Substitutions in a minibinder against a Flavobacteriales SRPBCC protein

The target was an SRPBCC domain-containing protein from a Flavobacteriales bacterium.

Target sequence: MKGPETTVRRMVVIKAPQEAVWKTLIEHGLASLHLLNEEGYKPLKEGSTHVWHGPEDPNKAPLVKAHVTVVAAPRRIALMAYDHSTGLPDQPENYTSVDLQLAAEEDGRTLVTVEQGDFAAFQQGTKLAREAGNDWVEALIRLREQVEHEAAA

Starting binder sequence: MKKRRPLTEEEKEKLEKIIKRLEELGQKHAVLQLELLIETAAAPDFPNFPDSEKAIRFIIDELEKALKKSEGGKSEEVDFDDIIKKIFDAIFP

Computed backbone of the complex, before any changes:
Amino acid sequence: MKGPETTVRRMVVIKAPQEAVWKTLIEHGLASLHLLNEEGYKPLKEGSTHVWHGPEDPNKAPLVKAHVTVVAAPRRIALMAYDHSTGLPDQPENYTSVDLQLAAEEDGRTLVTVEQGDFAAFQQGTKLAREAGNDWVEALIRLREQVEHEAAA
Amino acid sequence: MKKRRPLTEEEKEKLEKIIKRLEELGQKHAVLQLELLIETAAAPDFPNFPDSEKAIRFIIDELEKALKKSEGGKSEEVDFDDIIKKIFDAIFP
């Protein structure tokens, strides 16, 4: 059961068409929005697994593992994410769902909505949800700036 | 109908004034955060507020209070980035 206090939702409006936002998401990948690195190029495809690590870690120890569940161009990416920094074992119950959706608005703008959860089963789930929400604010700012910079050029 | 609700003209006027004031204070990152906060709060569901209108009013009230404090010679005590994070936490824990 989801509770609003343990599920993250963040939204941004980007002054660019949906297809331009989608292109940026796919080409830059989700790791870079979180200032993380991914080894080699790997396209976001349904069923793919992505491992992200810290940009300064010489051993490239895994930090986030993501299983992509939906890629519905140009409107939706969904995945299951595991964050090694929680200290919890890499087991299915310690993953959260991430759902990122694009919707075209009037005036050639795009609404981006991300939802992540459910943190309810986690010890300190409210704290984890707040941290994820704050991280998504910065990630969505980076996405908007990248897309709008490219559109202005 | 799952889109953000349109802001009222009163809400737009107040938020635009707040944004302009933050820009005049050089608070560029706070403005970026506030824009996301507004868009997120325009959605229909909130855990700690009865509706989007109440959430937007809370945002306006907290930022007007902070701006008044900054204008009253206490600008070093006002961290707008932190205030906006706390507003996020209050609306979306």
């Amino acid at each position: 059961m989801k509770g609003p206090e343990t599920t993250v939702r963040r939204m941004v409006v980007i002054k660019a068409p949906q297809e331009a936002v989608w292109k940026t998401l796919i080409e830059h990948g989700l790791a870079s929005l979180h200032l993380l690195n991914e080894e080699g190029y790997k396209p976001l495809k349904e069923g793919s697994t992505h491992v992200w690590h810290g940009p300064e870690d010489p051993n490239k120890a895994p930090l986030v593992k993501a299983h992509v569940t939906v890629v519905a161009a140009p409107r939706r990416i969904a995945l299951m994410a595991y964050d090694h920094s929680t200290g919890l074992p890499d087991q299915p119950e310690n993953y959260t769902s991430v759902d990122l959706q694009l919707a075209a608005e009037e005036d050639g703008r795009t609404l981006v909505t991300v939802e992540q959860g459910d943190f309810a089963a986690f010890q300190q789930g409210t704290k984890l949800a707040r941290e994820a929400g704050n991280d998504w604010v910065e990630a969505l700012i980076r996405l908007r700036e990248q897309v709008e910079h490219e559109a202005a050029a | 109908m799952k889109k953000r609700r349109p802001l009222t003209e009163e809400e737009k006027e107040k938020l635009e004034k707040i944004i302009k004031r933050l820009e005049e204070l050089g608070q560029k990152h706070a403005v970026l955060q506030l824009e996301l906060l507004i868009e997120t709060a325009a959605a229909p569901d909130f855990p700690n507020f009865p509706d989007s209108e109440k959430a937007i009013r809370f945002i306006i009230d907290e930022l007007e209070k902070a701006l008044k404090k900054s204008e009253g010679g206490k600008s070093e005590e006002v961290d707008f980035d932190d205030i906006i994070k706390k507003i996020f936490d209050a609306i979306f824990p």

All structures and binding outcomes reported here were computed by a model, and none was measured.

Step 1. With L32Q + D89N, the modelled interface improved over that of the starting binder. In binder helix 2, L32 had rested against target I141. Glutamine kept that contact and added a hydrogen bond to target E145, which suits a site where a hydrophobic residue borders an acidic one. In helix 4, N89 lay against target R130 as the aspartate had, while binder T40 lost contact with target R10. The new hydrogen bond was a plausible source of the gain, although the two substitutions were not separated. This variant became the reference, the design on which further changes were built and against which they were judged.

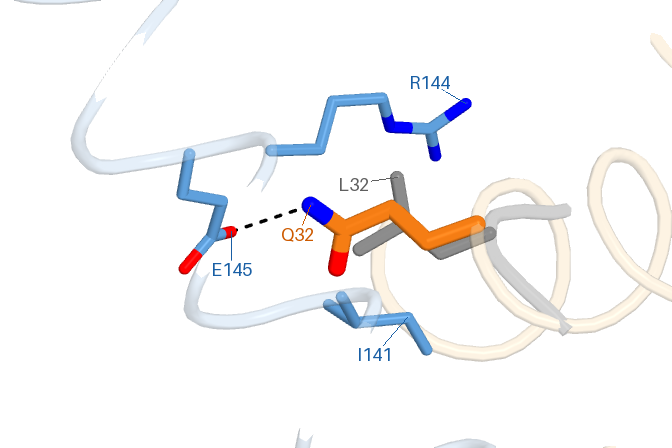
L32Q beside target I141, R144 and E145, with the old side chain in gray, the new one in orange and target residues in blue. These views use one predicted model apiece and draw its polar contacts as dashes; some don't hold up in repeat predictions, and the text doesn't count them.

Step 2. L36D + E39M came out far behind in the prediction. Both positions lie in binder helix 2, where L36 had filled a hydrophobic patch formed by target V12, V137, L140 and I141, and E39 had touched target V13. The variant could not be placed reliably on the target. Burying a carboxylate among nonpolar side chains is costly, so L36D was the likelier cause, but a contribution from E39M could not be excluded. The reference was unchanged.

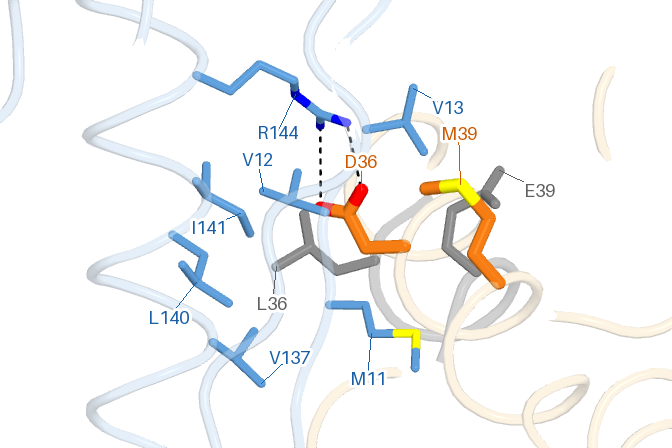
L36D + E39M with target M11, V12, V13, V137, L140, I141 and R144.

Step 3. After Q32G + K85Q, the modelled interface deteriorated sharply. Glycine lost the hydrogen bond to target E145 and only grazed target I141 and R144. In binder helix 4, Q85 met target N134 much as the lysine had. The contacts therefore pointed toward position 32, where glycine removed a useful side chain and may also have destabilized helix 2, though neither substitution was tested alone. Both were discarded.

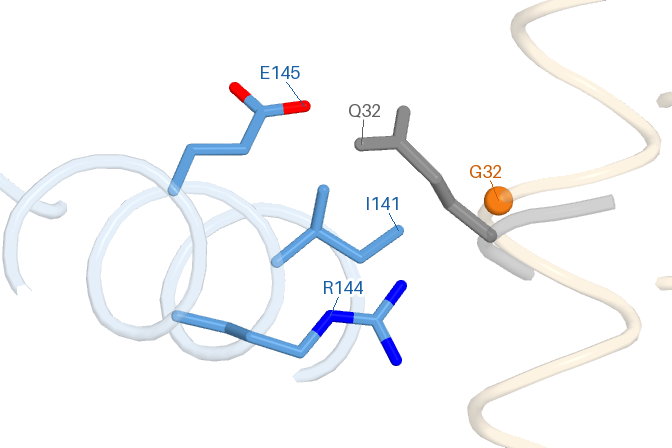
Q32G with target I141, R144 and E145.

Step 4. E35Y + P93E left the binder far behind the reference in the prediction. E35, in binder helix 2, had formed a salt bridge with target R144. P93, the binder's last residue, had lain against target E5 and made a backbone hydrogen bond to target R10. No dependable binding arrangement emerged for the variant. Tyrosine cannot supply the negative charge for the salt bridge, and a glutamate at the terminus might be repelled by E5. Either effect could have mattered, and the pair was dropped.

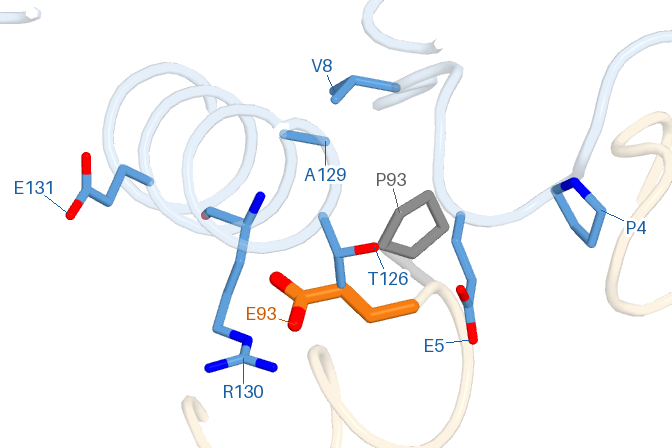
P93E, with the variant laid onto the earlier design's pose, near target P4, E5, V8, T126, A129, R130 and E131.

Step 5. The single substitution T40K caused a large deterioration of the modelled interface. T40, in binder helix 2, had hydrogen-bonded to the backbone of M11 on a target strand, and with lysine the model found no convincing placement for the binder. A short hydroxyl side chain can satisfy a backbone group at close range. Lysine was probably too long for this space and would have brought positive charge near target R9 and R10. Threonine was retained.

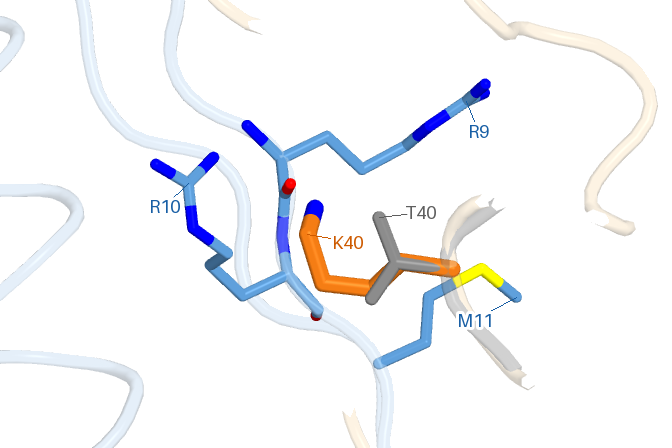
T40K, with the variant laid onto the earlier design's pose, beside target R9, R10 and M11.

Step 6. F88N came out ahead in the prediction. The phenylalanine, in binder helix 4, had leaned on target R10 and V137, whereas asparagine made only glancing contact with them. Elsewhere, binder M1 gained contact with target T113, binder T40 regained contact with R10, and a backbone hydrogen bond to target R9 passed from binder D45 to P44. The local loss of contact did not explain the gain. Removing the bulky ring may have let neighboring segments settle more favorably against the target strand. The variant became the new reference.

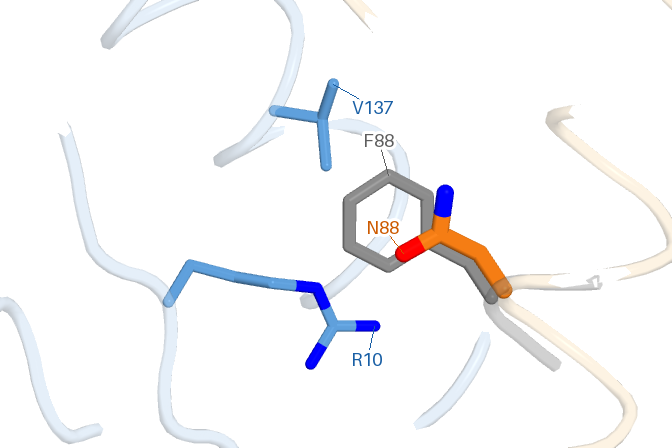
F88N with target R10 and V137.

Step 7. The modelled interface deteriorated with R4H + P44Y. R4, in the binder's N-terminal loop, had lain along target M11 and L111 and formed a salt bridge with target E105. Histidine kept the L111 contact but lost M11 and offered E105 only a hydrogen bond, as might be expected of a shorter, mostly neutral side chain. In the loop after helix 2, Y44 made no persistent contact where proline had formed a backbone hydrogen bond to target R9. Either loss could have accounted for the result, and neither substitution was kept.

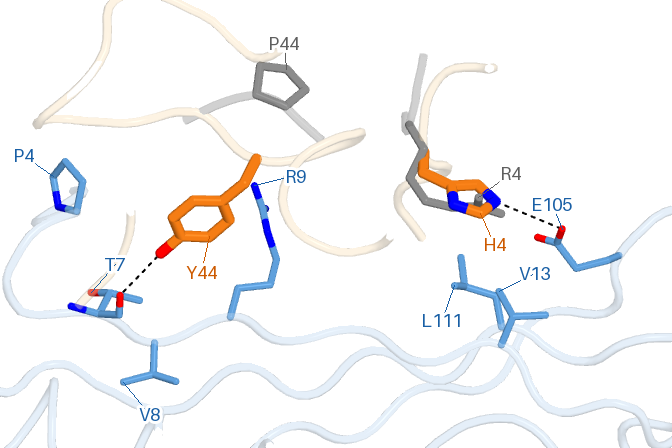
R4H + P44Y with target P4, T7, V8, R9, V13, E105 and L111.

Step 8. For M1E + L36P, the prediction put the variant far behind. At the binder's N-terminus, glutamate did not maintain the contact that methionine had made with target T113. The binder also adopted a different pose, in which P36 met target V13 and L111 instead of the hydrophobic patch of V12, V137, L140 and I141. Proline tends to disrupt a helix and cannot reach as far as leucine, so L36P was the more probable cause. As in step 2, however, position 36 was not changed alone. The reference stood.

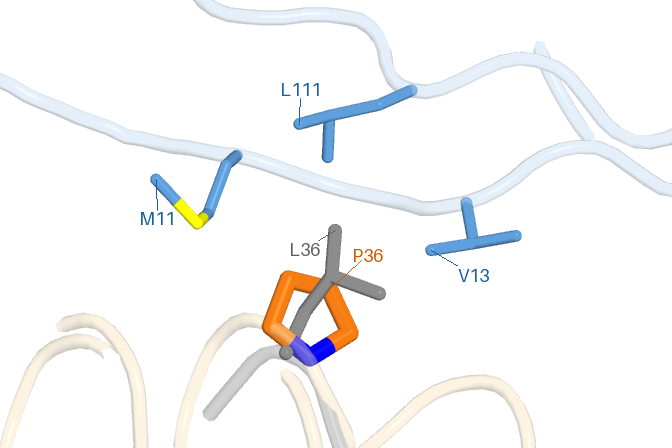
L36P, with the old binder laid onto the new pose, near target M11, V13 and L111.

Step 9. Q32L + N89D, which restored the starting residues at both positions, came out behind in the prediction. Leucine still touched target I141 but could not hydrogen-bond to target E145. Binder N89 had by then acquired a hydrogen bond to target N134, and aspartate preserved both this bond and the contact with target R130. The evident difference was thus at position 32, which supported the reading of step 1 without isolating the effect. Q32 and N89 remained in the reference.

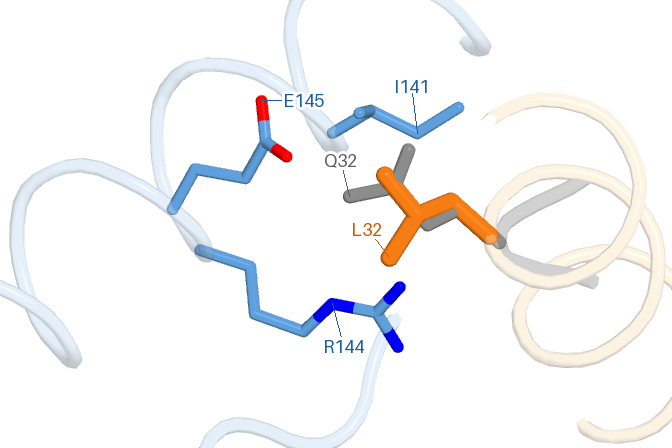
Q32L with target I141, R144 and E145.

Step 10. N89K on its own made the modelled interface deteriorate markedly. Lysine still lay against target R130, but it placed a positive charge beside that arginine and lost the hydrogen bond to target N134. Farther away, binder R4 came close to the like-charged target R109, binder P44 lost its bond to target R9, and binder P47 lost contact with target E5. Repulsion from R130 plausibly shifted the binder, a reading consistent with the tolerance of both asparagine and aspartate here. The substitution was rejected.

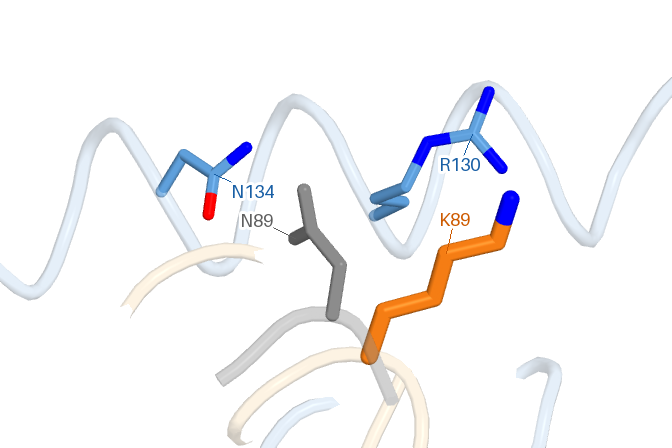
N89K with target R130 and N134.

Step 11. With K28Y + P47A, the variant finished far behind in the prediction. K28, in binder helix 2, had only brushed target E145, while P47, in the following loop, had rested on target P4 and E5. The model could not settle on a position for the altered binder. These modest contacts did not readily explain so large an effect. Loss of the proline's rigidity, or of a long-range attraction between lysine and E145, may have contributed. Neither change was carried forward.

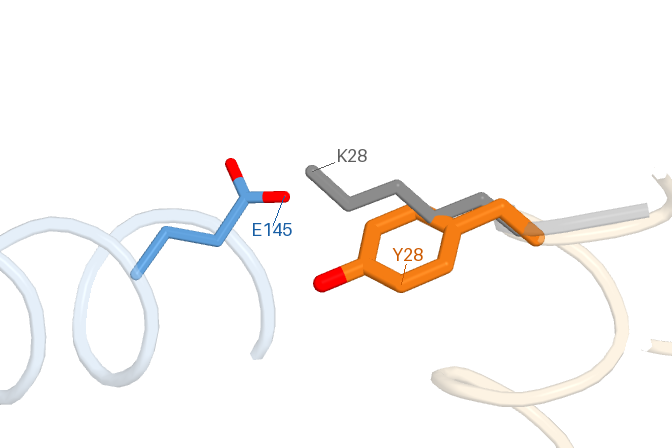
K28Y, with the variant laid onto the earlier design's pose, near target E145.

Step 12. The modelled interface improved with E9K + P93Q. Position 9, in binder helix 1, had no lasting target contact before or after. At the C-terminus, proline had touched target E5 and A129 and made a backbone hydrogen bond to target R10. Glutamine instead hydrogen-bonded to the backbone of target E5 and T7 and lay against A129 and R130, while binder T40 gained a backbone hydrogen bond to target R9. A flexible, neutral amide suits the exposed backbone of a loop, so P93Q offered the more direct explanation, although an indirect effect of E9K remained possible. Both entered the reference.

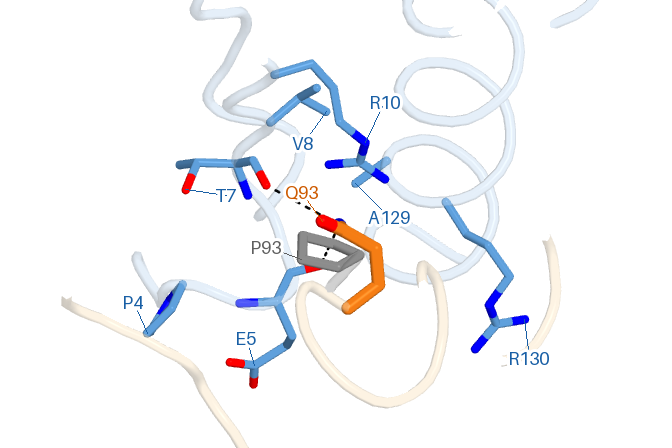
P93Q with target P4, E5, T7, V8, R10, A129 and R130.

Step 13. T40S came out about level with the reference in the prediction. Serine preserved the hydrogen bond to the backbone of target M11, the backbone bond to target R9 and the contact with target R10, but no longer pressed against R9. Binder E39 gained contact with M11, and binder Q93 lost its bond to target E5. The result suggested that small size and a hydroxyl mattered more than threonine's methyl group. With no clear gain, T40 was kept.

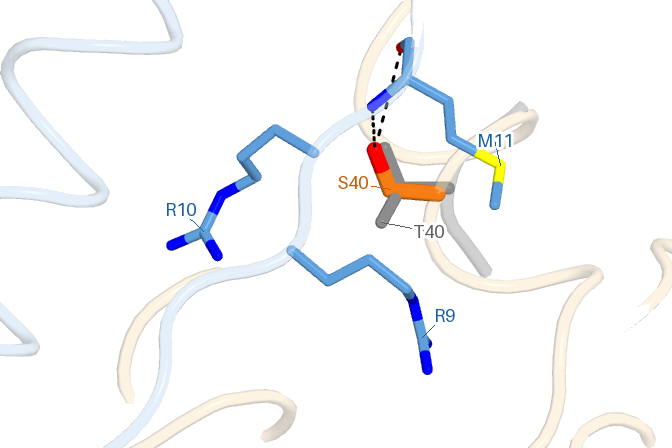
T40S with target R9, R10 and M11.

Step 14. R4F produced a steep deterioration of the modelled interface. The binder's arginine had combined nonpolar contact with target M11 and L111 with a salt bridge to target E105, and the phenylalanine variant had no well-defined placement. An aromatic ring could in principle cover the nonpolar residues, but it cannot pair with a carboxylate. Together with the milder decline of the histidine-containing variant in step 7, this suggested that a polar partner for E105 was important. R4 was retained.

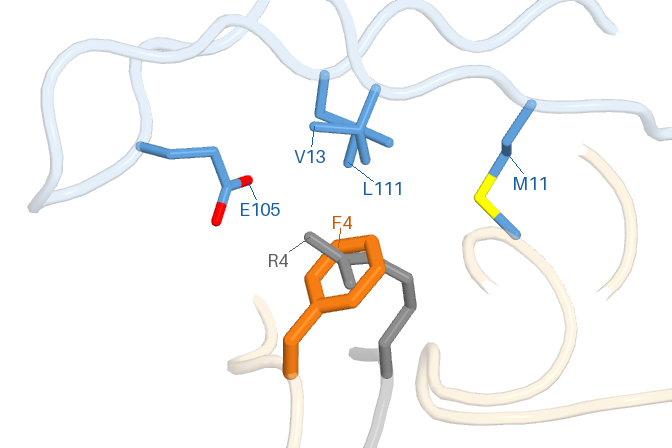
R4F with target M11, V13, E105 and L111.

Step 15. T40K, now made in the current reference, again fell far behind in the prediction. Binder T40 had by this stage engaged target R9 and R10 as well as the M11 backbone, and lysine once more left the binder's position unresolved. The intervening substitutions had not made this site tolerant of a long, cationic residue. Given that serine was accepted, crowding and charge repulsion remained the likely reasons. The reference did not change.

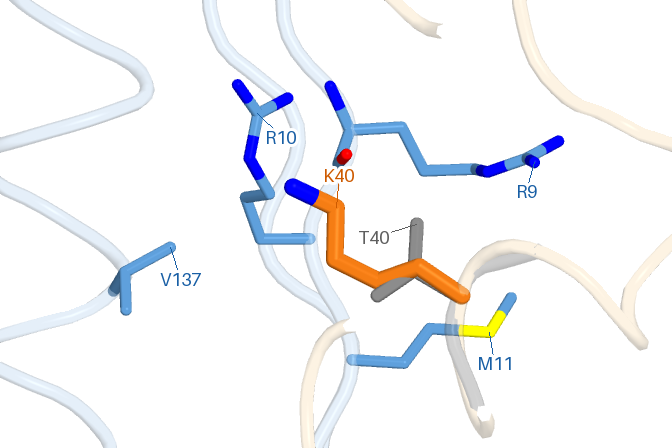
T40K, with the variant laid onto the earlier design's pose, beside target R9, R10, M11 and V137.

Step 16. Under Q93M, the modelled interface deteriorated. Methionine kept the binder terminus against target A129 and R130 but lost the hydrogen bonds to the backbone of target E5 and T7. Binder T40 also lost its backbone bond to target R9, and binder P47 its contact with E5. Because the two side chains are similar in length, the comparison implied that the glutamine amide contributed more than simple bulk. Q93 was kept.

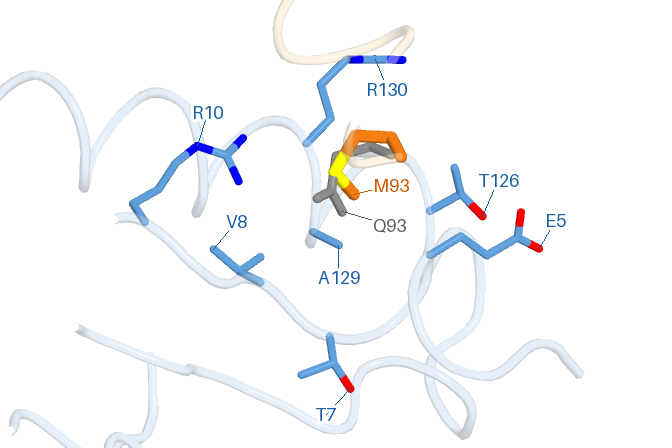
Q93M with target E5, T7, V8, R10, T126, A129 and R130.

The best design overall was the reference established in step 12, which carried E9K + L32Q + F88N + D89N + P93Q. It came out far ahead of the starting binder in the prediction, and its interface was modelled with confidence.

Final binder sequence: MKKRRPLTKEEKEKLEKIIKRLEELGQKHAVQQLELLIETAAAPDFPNFPDSEKAIRFIIDELEKALKKSEGGKSEEVDFDDIIKKINNAIFQ

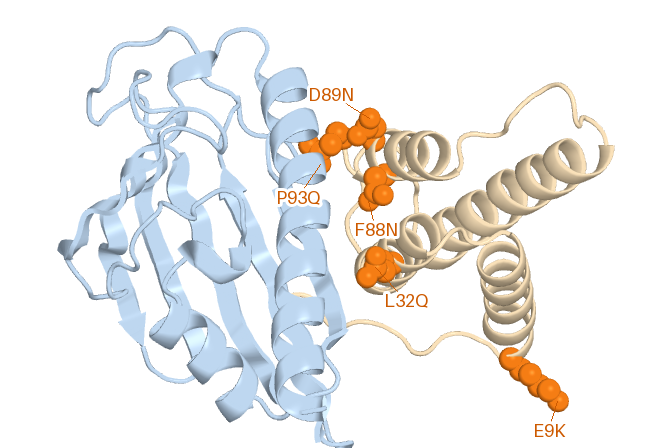
The whole final complex, with the target in pale blue, the binder in pale orange and side chains that differ from the start as orange spheres.

Taken together, the predictions favored an interface centered on binder helix 2, with a leucine at position 36 in the hydrophobic patch of target V12, V137, L140 and I141. Polar partners bordered this patch: binder H29 for target E138, Q32 for E145 and E35 for R144. The evidence for positions 32, 35 and 36 came only from paired substitutions, and H29 was never varied. Along the target strands, the predictions favored a small hydroxyl residue at position 40, threonine or serine, and an arginine at position 4 to reach target E105. The binder loop containing A43, P44 and P47 supplied backbone bonds to target R9 and contact with target P4 and E5.

Toward the binder's C-terminus, the predictions preferred asparagine to phenylalanine at position 88, a short polar residue at 89, and glutamine at 93 to bond with the backbone of the target's N-terminal loop. They disfavored lysine at 40 or 89, both close to target arginines, and a nonpolar replacement at 4 or 93. With less certainty, they also argued against aspartate or proline at 36, glycine at 32, loss of the acid at 35 and replacement of the loop prolines at 44 and 47.